# Reshaping a nanobody against an RNA 2',3'-cyclic phosphodiesterase

The target, an RNA 2',3'-cyclic phosphodiesterase from Oscillospiraceae: MRLFVALQLPNPVRASLLAAICRMKELGRGNFTRPENLHVTLIFIGETENEEAARQALSLVQGEAFPLSISGLGTFGDLYWAGVEPSPALLNLQRQVAQSFQAAGFQLEHRPYRPHLTLCRQFRPYGVFQADRIAVHPPTCFIERISLMESLRQDGRLRYREVAGQHLT

The starting nanobody: QVQLVESGGGLVQAGGSLRLSCAASGISLSLLNVAWYRQDPGKQRALVARIYESGSINYDDSVKGRFTISRDNAKNTVHLQMNSLKPEDTAVYYCNADLKEFGAEYWGQGTQVTVSS

Predicted structure:
């Protein structure tokens, strides 16, 4: 199974991000994230047979609930993402999740955490495109749960499924 | 548009050397994990070597001590120095670059390496 740990987003945030995606679709083509797949990754686990170890590692996380702020459109190559404020609460939660999964024996990437929300891959603008003209200002949401997610290909479409959840206090 | 282009493949005698290059356009390789994969006919691609954004390196056991992966940020390229080549090293070699936490992955078209006995 391909696994990752993520923050799922409430419908008002998804709707606001969908509006940004729809605006980008008017200005270019690409592989746009479906609203149901919008998320903020905490860790990427990848292909593993160790689902039970991942469930247990998730259950050991004792993070605090916190507000999540999303704004702005970032880019790298042909990749476009909504900016996520790297608040101390978010960074501390990500560190706790990473430490729990490392202690469970998962091999995690050795790079700085860059919180983001992918909106489009392989974006190809029809003409001149200026990312700062795309409004990305969803409502602030309160994060009180983290999810262990499975990445699936179903009929050629990317689908994310929650395998387990862990509440934050 | 993001592209990865491999070069440096060809025919070489056993015990010889080749240097593969992966050049990127439309994206900076310095921020990506970059790997070389090989593909034998009828098989899936297998990892040969990876250089992480951090500079850490991982090699498949069969190439340790013979192959060296390196990054040249000034030229936006990654190289695979292949020494002491064996007939078993014959394959199509692919450059792969990824930023998995952003859901990005890129592949080149491949370059043929043929090692004659």
């Amino acid at each position: 199974m391909r696994l990752f740990v993520a923050l799922q987003l409430p419908n008002p945030v998804r709707a606001s991000l969908l509006a940004a995606i729809c605006r980008m679709k008017e200005l270019g083509r690409g592989n746009f994230t479906r609203p149901e797949n919008l998320h903020v990754t905490l860790i990427f686990i990848g292909e593993t047979e160790n689902e039970e170890a991942a469930r247990q590692a998730l259950s050991l996380v004792q993070g605090e609930a916190f507000p999540l702020s999303i704004s702005g459109l970032g880019t790298f190559g042909d990749l476009y993402w909504a900016g996520v404020e790297p608040s101390p609460a978010l960074l501390n939660l990500q560190r706790q999740v990473a430490q729990s999964f490392q202690a469970a024996g998962f091999q995690l990437e050795h790079r700085p955490y860059r919180p983001h929300l992918t909106l489009c891959r392989q974006f190809r603008p029809y003409g001149v495109f200026q990312a700062d003209r795309i409004a990305v200002h969803p409502p602030t949401c309160f994060i009180e749960r983290i999810s262990l997610m499975e990445s699936l290909r179903q009929d050629g479409r990317l689908r994310y499924r929650e395998v387990a959840g862990q509440h934050l206090t | 548009q993001v592209q990865l282009v491999e070069s440096g493949g060809g025919l070489v005698q056993a015990g010889g050397s080749l240097r593969l290059s992966c050049a990127a356009s439309g994206i900076s390789l310095s921020l990506l994990n970059v790997a070389w994969y090989r593909q034998d006919p009828g098989k899936q691609r297998a990892l040969v070597a990876r250089i992480y954004e951090s500079g850490s390196i991982n090699y498949d056991d069969s190439v340790k001590g013979r192959f060296t992966i390196s990054r040249d940020n000034a030229k936006n390229t990654v190289h695979l120095q292949m020494n002491s080549l064996k007939p078993e090293d014959t394959a199509v070699y692919y450059c792969n670059a990824d930023l998995k936490e952003f859901g990005a992955e890129y592949w080149g078209q491949g370059t043929q390496v043929t090692v004659s006995s």

The site on the target combines hydrophobic strand residues (F44, F76, L79, W81), a loop stretch from E109 to H116 that includes R111 and R114, and further charges at R2, D78 and R121. The binder meets it mainly through its CDR1, CDR2 and CDR3 loops. Numbering runs sequentially along each chain, without an antibody scheme.

Every structure and outcome here comes from computer prediction, not measurement.

## Mutant 1

Could L31E and E53F cost the starting binder some of its predicted grip?

Result: No, the modelled grip tightens. In CDR1, E31 keeps leucine's contact with target F76, adding a salt bridge to R114 and a backbone hydrogen bond to R111. In CDR2, F53 gives up glutamate's salt bridges to those arginines and rests against R111 and P112. The pair may work by relocating the negative charge while adding a ring to cover the target loop. Both substitutions carry forward.

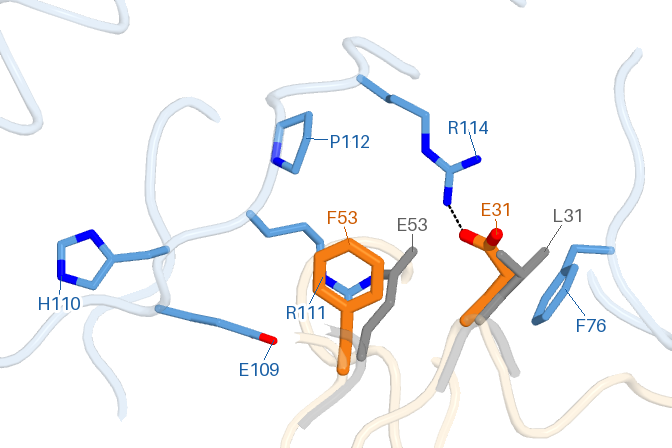
L31E and E53F near target F76, R111, P112 and R114, with old side chains gray, new ones orange and target residues blue. In every panel, a dashed line is a polar contact in that particular model; only those that persist from model to model count as bonds in the text.

## Mutant 2

How do I27L, S28D, G103R and Y106N change predicted binding, relative to the best design so far?

Result: They erode it severely, and the model cannot place the binder reliably. Previously, I27 lay against target F76 and G77, S28 grazed F76, and Y106 hydrogen-bonded to D78. An arginine at 103 might be repelled by nearby target R121, though no single substitution can be blamed.

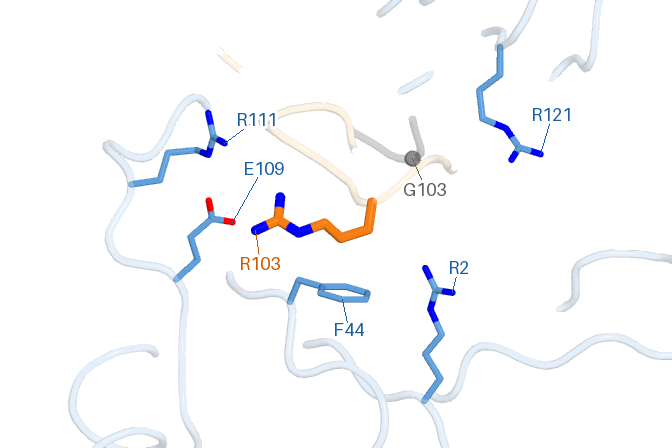
G103R, drawn on the earlier design's pose, near target R2, F44 and R121.

## Mutant 3

Is the mutant with E101Q and G103D expected to keep, gain or lose binding?

Result: It is likely to gain. In CDR3, E101 sat near the like charge of target E109. Neutral Q101 loses a backbone hydrogen bond to H116, but bonds to the backbone of P112 and R114 and leans on Y113. D103 forms a salt bridge with target R2 and a backbone hydrogen bond to R121, which glycine only brushed. Better charge matching is a plausible explanation, and both substitutions stay.

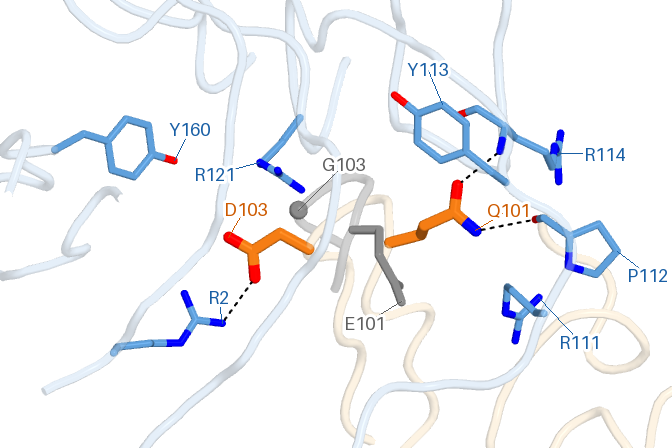
E101Q and G103D near target R2, P112, Y113, R114 and R121.

## Mutant 4

Is the binder predicted to bind better with G26P, I27L, F53I and D103N?

Result: No, far worse, with no dependable binding arrangement. D103N removes the charge that paired with target R2, and F53I removes the ring beside H110 and R111. Proline could also distort CDR1 where it approaches target F76 and G77. Any of these might contribute.

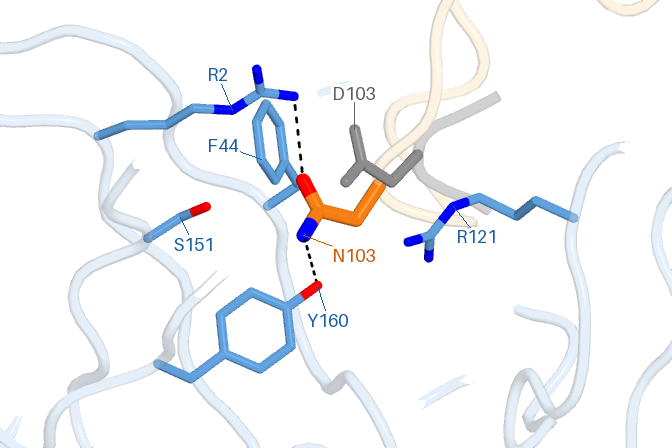
D103N near target R2, R121 and Y160.

## Mutant 5

Could K100R and F102Y weaken the binder's modelled hold?

Result: Yes, it loosens. In CDR3, R100 retains lysine's contact with target F44 but not with E109. Y102 still lies among target L79, W81 and H116, yet loses phenylalanine's contact with R114 and its backbone hydrogen bond to R121. Both changes look conservative, but each position sheds contacts.

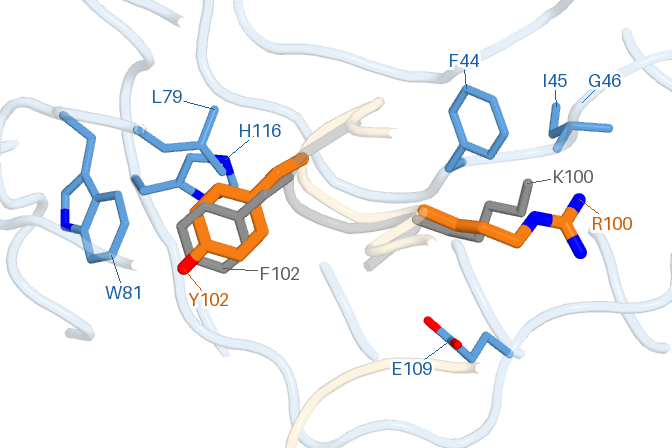
K100R and F102Y near target F44, L79, W81, E109 and H116.

## Mutant 6

What do Y52R and F102Y do to predicted binding?

Result: They erode it. CDR2 position 52 makes no lasting target contact with either side chain. Y102 keeps the backbone hydrogen bond to target R121 but leaves W81 and R114, while binder Q101 slips off Y113. A new salt bridge from D103 to R121 apparently does not compensate.

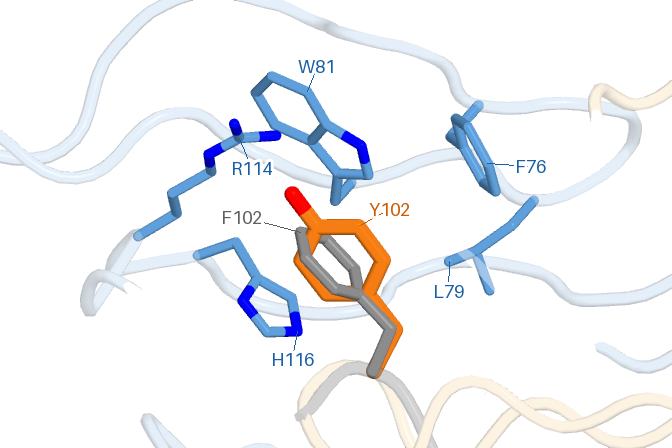
F102Y near target L79, W81, R114 and H116.

## Mutant 7

Should the mutant with Y52R, L99N, F102Y and A104I keep, gain or lose binding in the model?

Result: It is likely to gain. R52 stays off the target, and N99 keeps leucine's contact with F76 while releasing R111. Y102 trades R114 for F76 and retains L79, W81 and H116. Where alanine only skimmed the target, I104 presses against F76 and L79, plausibly filling out a hydrophobic cluster.

This is mutant 6 plus L99N and A104I, so that CDR3 pair, together or singly, turns the outcome around. All four substitutions join the best design so far.

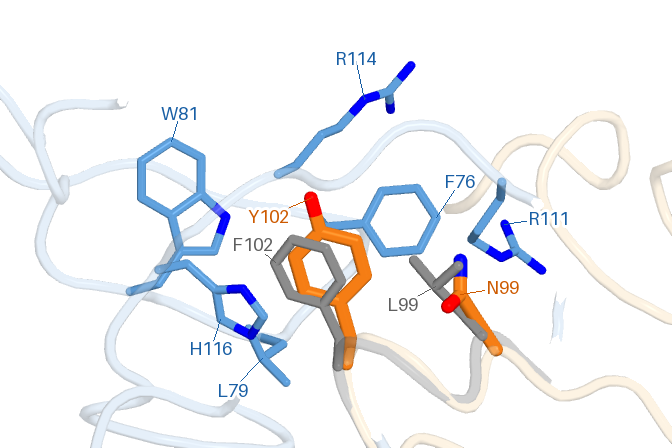
L99N and F102Y near target F76, L79, W81, R111 and H116.

## Mutant 8

Does predicted binding improve with F53L and Y102L?

Result: No, it worsens. L53 keeps the contact with target R111 but loses E109. L102 touches the same hydrophobic patch as tyrosine but lacks the backbone hydrogen bond to R121, and binder N99 leaves F76. The leucines may fit less snugly than the rings they replace.

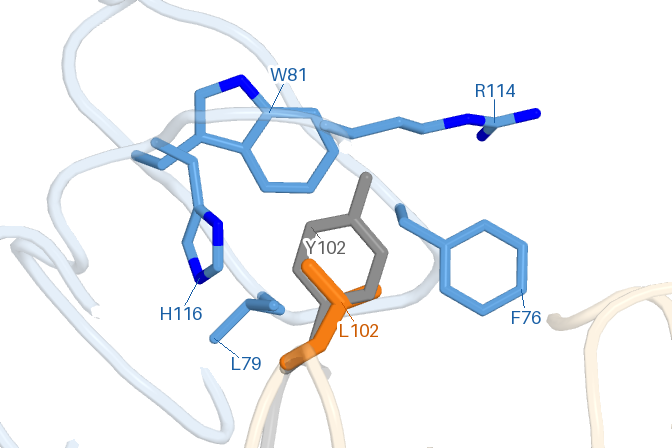
Y102L near target F76, L79, W81 and H116.

## Mutant 9

Could E31I, D98G, I104K and Y106W cost the binder some computed grip?

Result: Yes, a great deal, and no trustworthy placement emerges. D98G removes a like charge near target E109, which might seem helpful. However, E31I removes the partner of target R114, I104K puts a charge where F76 and L79 met isoleucine, and Y106W replaces the side chain bonded to D78. Their separate effects are unknown.

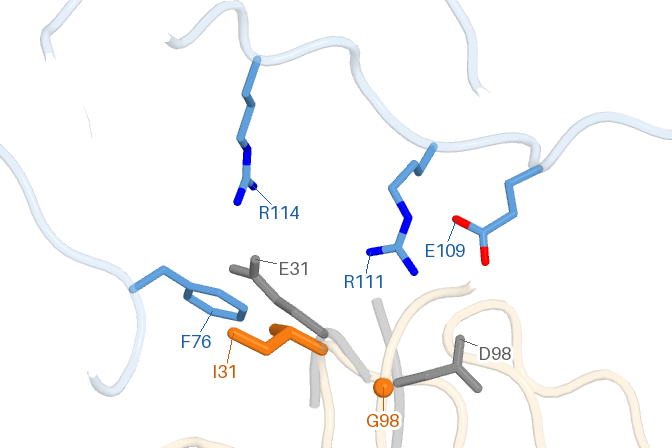
E31I and D98G, drawn on the earlier design's pose, near target F76, E109, R111 and R114.

## Mutant 10

How do I27P and Y102F affect modelled binding?

Result: They erode it. P27 touches target F76 and G77 just as isoleucine did, while F102 exchanges F76 for R114. These small contact changes do not clearly explain the loss, though proline may constrain the CDR1 backbone.

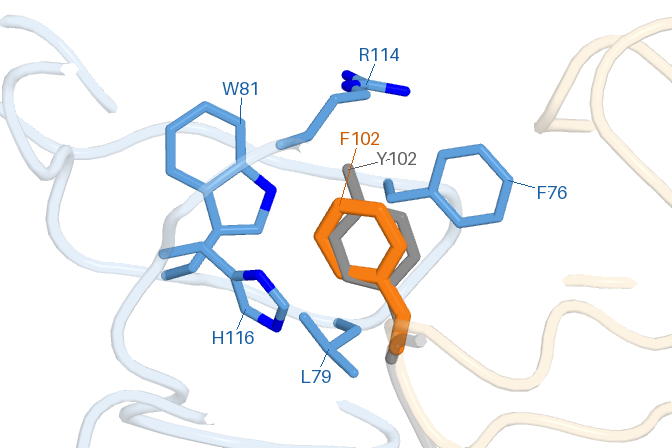
Y102F near target F76, L79, W81, R114 and H116.

## Mutant 11

Is binding expected to hold, rise or fall with G26I, F53Y, Y102I and Y106L?

Result: It is likely to fall sharply. I26 makes fuller contact with target G77, and Y53 adds a hydrogen bond to the H110 backbone. However, I102 no longer reaches target W81, and L106, lacking a hydroxyl, loses the bond to D78. Those losses may outweigh the gains, or CDR1 may need glycine's flexibility.

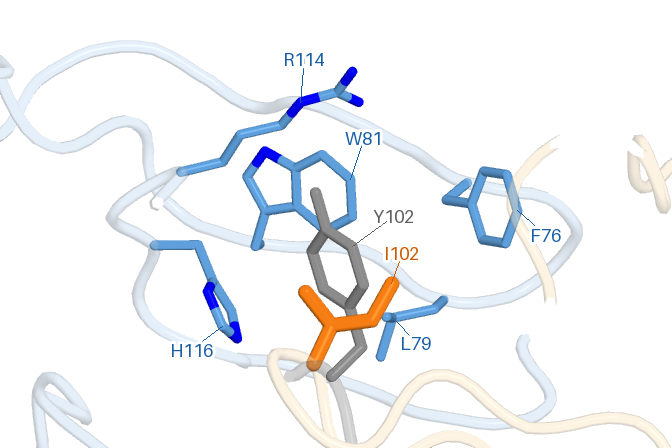
Y102I near target F76, L79, W81 and H116.

## Mutant 12

Is the binder predicted to do better with F53E, Q101E, Y102F and D103G?

Result: No, worse. All four restore starting residues. E53 and E101 each form salt bridges with target R111 and R114, but Q101's links to P112 and Y113 disappear. F102 loses the backbone bond to R121, and G103 cannot pair with R2 or R121. Crowding acids around the same arginines appears to be a poor trade.

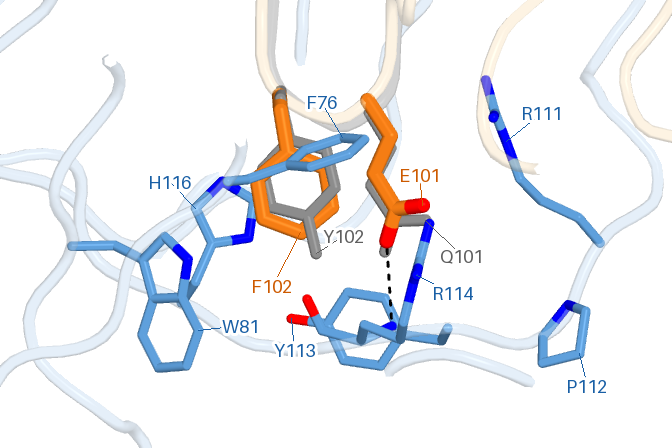
Q101E and Y102F near target W81, R111, P112, Y113 and R114.

## Mutant 13

Could I27E, D98S, K100M and D103E reduce the predicted grip?

Result: Yes, it loosens. S98 removes the like charge near target E109, but E27 only grazes F76 and G77, and M100 keeps F44 while losing E109. E103 rests against F44 without aspartate's salt bridges to R2 and R121. Keeping a charge does not guarantee keeping its partners.

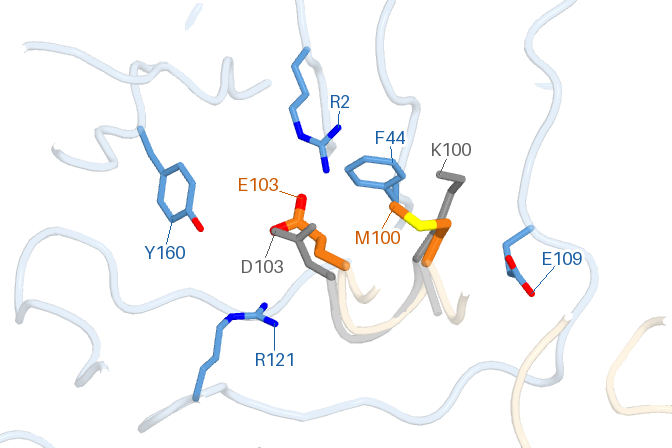
K100M and D103E near target R2, F44, E109 and R121.

## Mutant 14

What happens to computed binding with N33Y and N99L?

Result: It erodes badly. In CDR1, Y33 loses asparagine's hydrogen bond to target E109, while L99 only brushes F76 and R111. Binder Q101 loses its bond to the P112 backbone and moves against F44, suggesting that CDR3 shifts. Leucine at 99 was tolerated in earlier designs, which casts suspicion on the bulky Y33 without isolating it.

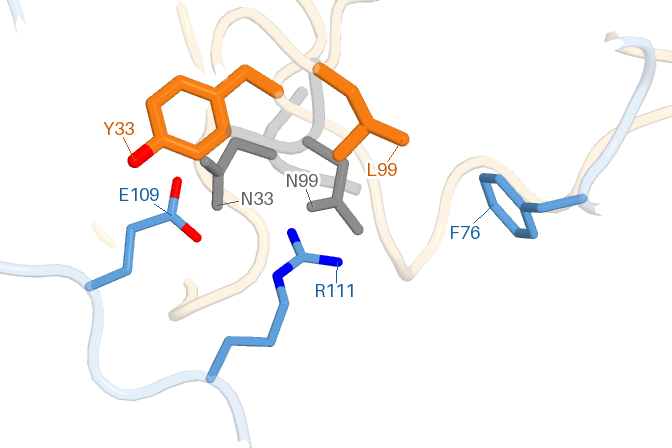
N33Y and N99L near target F76, E109 and R111.

## Mutant 15

Is the mutant with G26L, F53Y, Q101Y and Y106A expected to keep, gain or lose binding?

Result: It is likely to lose a great deal. L26 remains at the fringe of target G77, and Y53 gains hydrogen bonds to the H110 and R111 backbone. Y101 still touches R111 and Y113 but lacks glutamine's bonds to the P112 and R114 backbone, and A106 leaves D78. Losing these polar anchors may explain the decline.

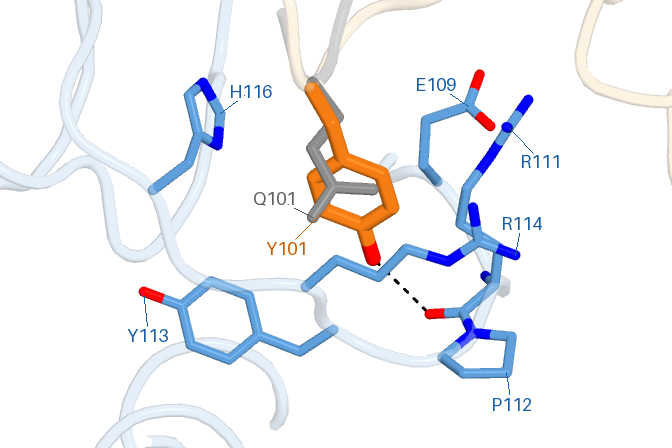
Q101Y near target R111, P112, Y113 and R114.

## Mutant 16

Does the binder bind better in the model with Y102D and D103E?

Result: No, about the same. D102 gives up target F76 and W81, keeps L79 and hydrogen-bonds to H116. E103 loses aspartate's salt bridges but touches L158 and hydrogen-bonds to Y160. Both keep their backbone bonds to R121. The new contacts may offset the old, so neither the ring nor those salt bridges seem indispensable. The best design so far stands.

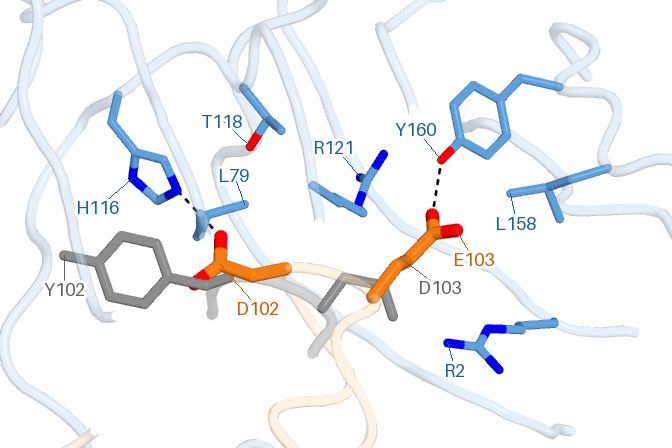
Y102D and D103E near target R2, L79, H116, R121, L158 and Y160.

## Mutant 17

Could D98Y and Y102F cost the binder some of its predicted grip?

Result: No, it stays about as before. Y98 removes the like charge near target E109 but finds no stable contact. F102 swaps L79 for R114 while retaining F76, W81, H116 and the backbone bond to R121. The effects may be small or may cancel, and neither substitution is kept.

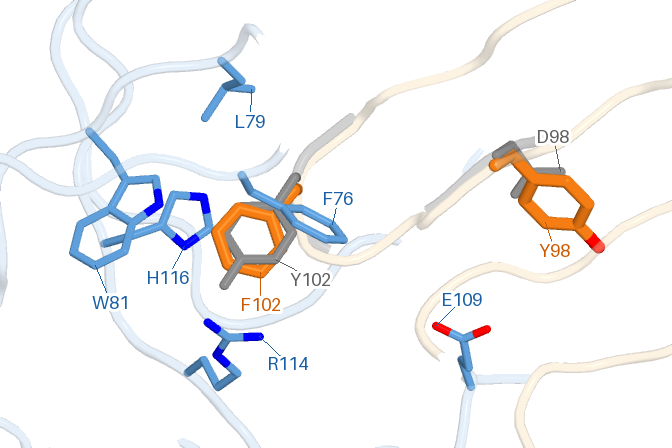
D98Y and Y102F near target F76, L79, W81, E109 and R114.

## What the predictions favor

The overall best is mutant 7, carrying L31E, Y52R, E53F, L99N, E101Q, F102Y, G103D and A104I. Its interface is confidently modelled, and its predicted binding is far better than the starting binder's.

Its sequence: QVQLVESGGGLVQAGGSLRLSCAASGISLSELNVAWYRQDPGKQRALVARIRFSGSINYDDSVKGRFTISRDNAKNTVHLQMNSLKPEDTAVYYCNADNKQYDIEYWGQGTQVTVSS

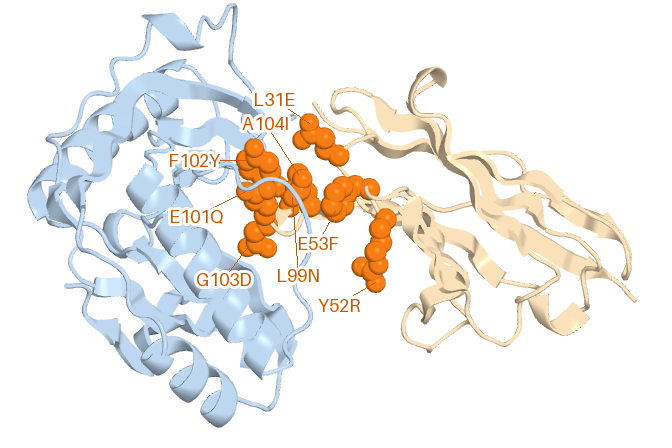
The whole final complex, with the target pale blue, the binder pale orange and side chains that differ from the start as orange spheres.

Because substitutions always came in groups, the preferences at individual positions are inferences. The predictions favor covering target F76, L79 and W81 with binder I27, L32, I104 and a tyrosine or phenylalanine at 102, although aspartate there is tolerated alongside E103. Along the target's E109 to H116 loop, they favor an acid at binder position 31 for R114, phenylalanine at 53 against R111, and small or slender amides at 33 and 101 for hydrogen bonds. They also favor N99 beside target F76, K100 against F44, an acid at 103 near R2 and R121, and Y106 bonded to D78.

The predictions argue against a positive charge at binder position 103 or 104, bulk at 33, and extra acids crowded around target R111 and R114. Every mutant that replaces binder G26, I27 or Y106 fares worse, so those are best left alone.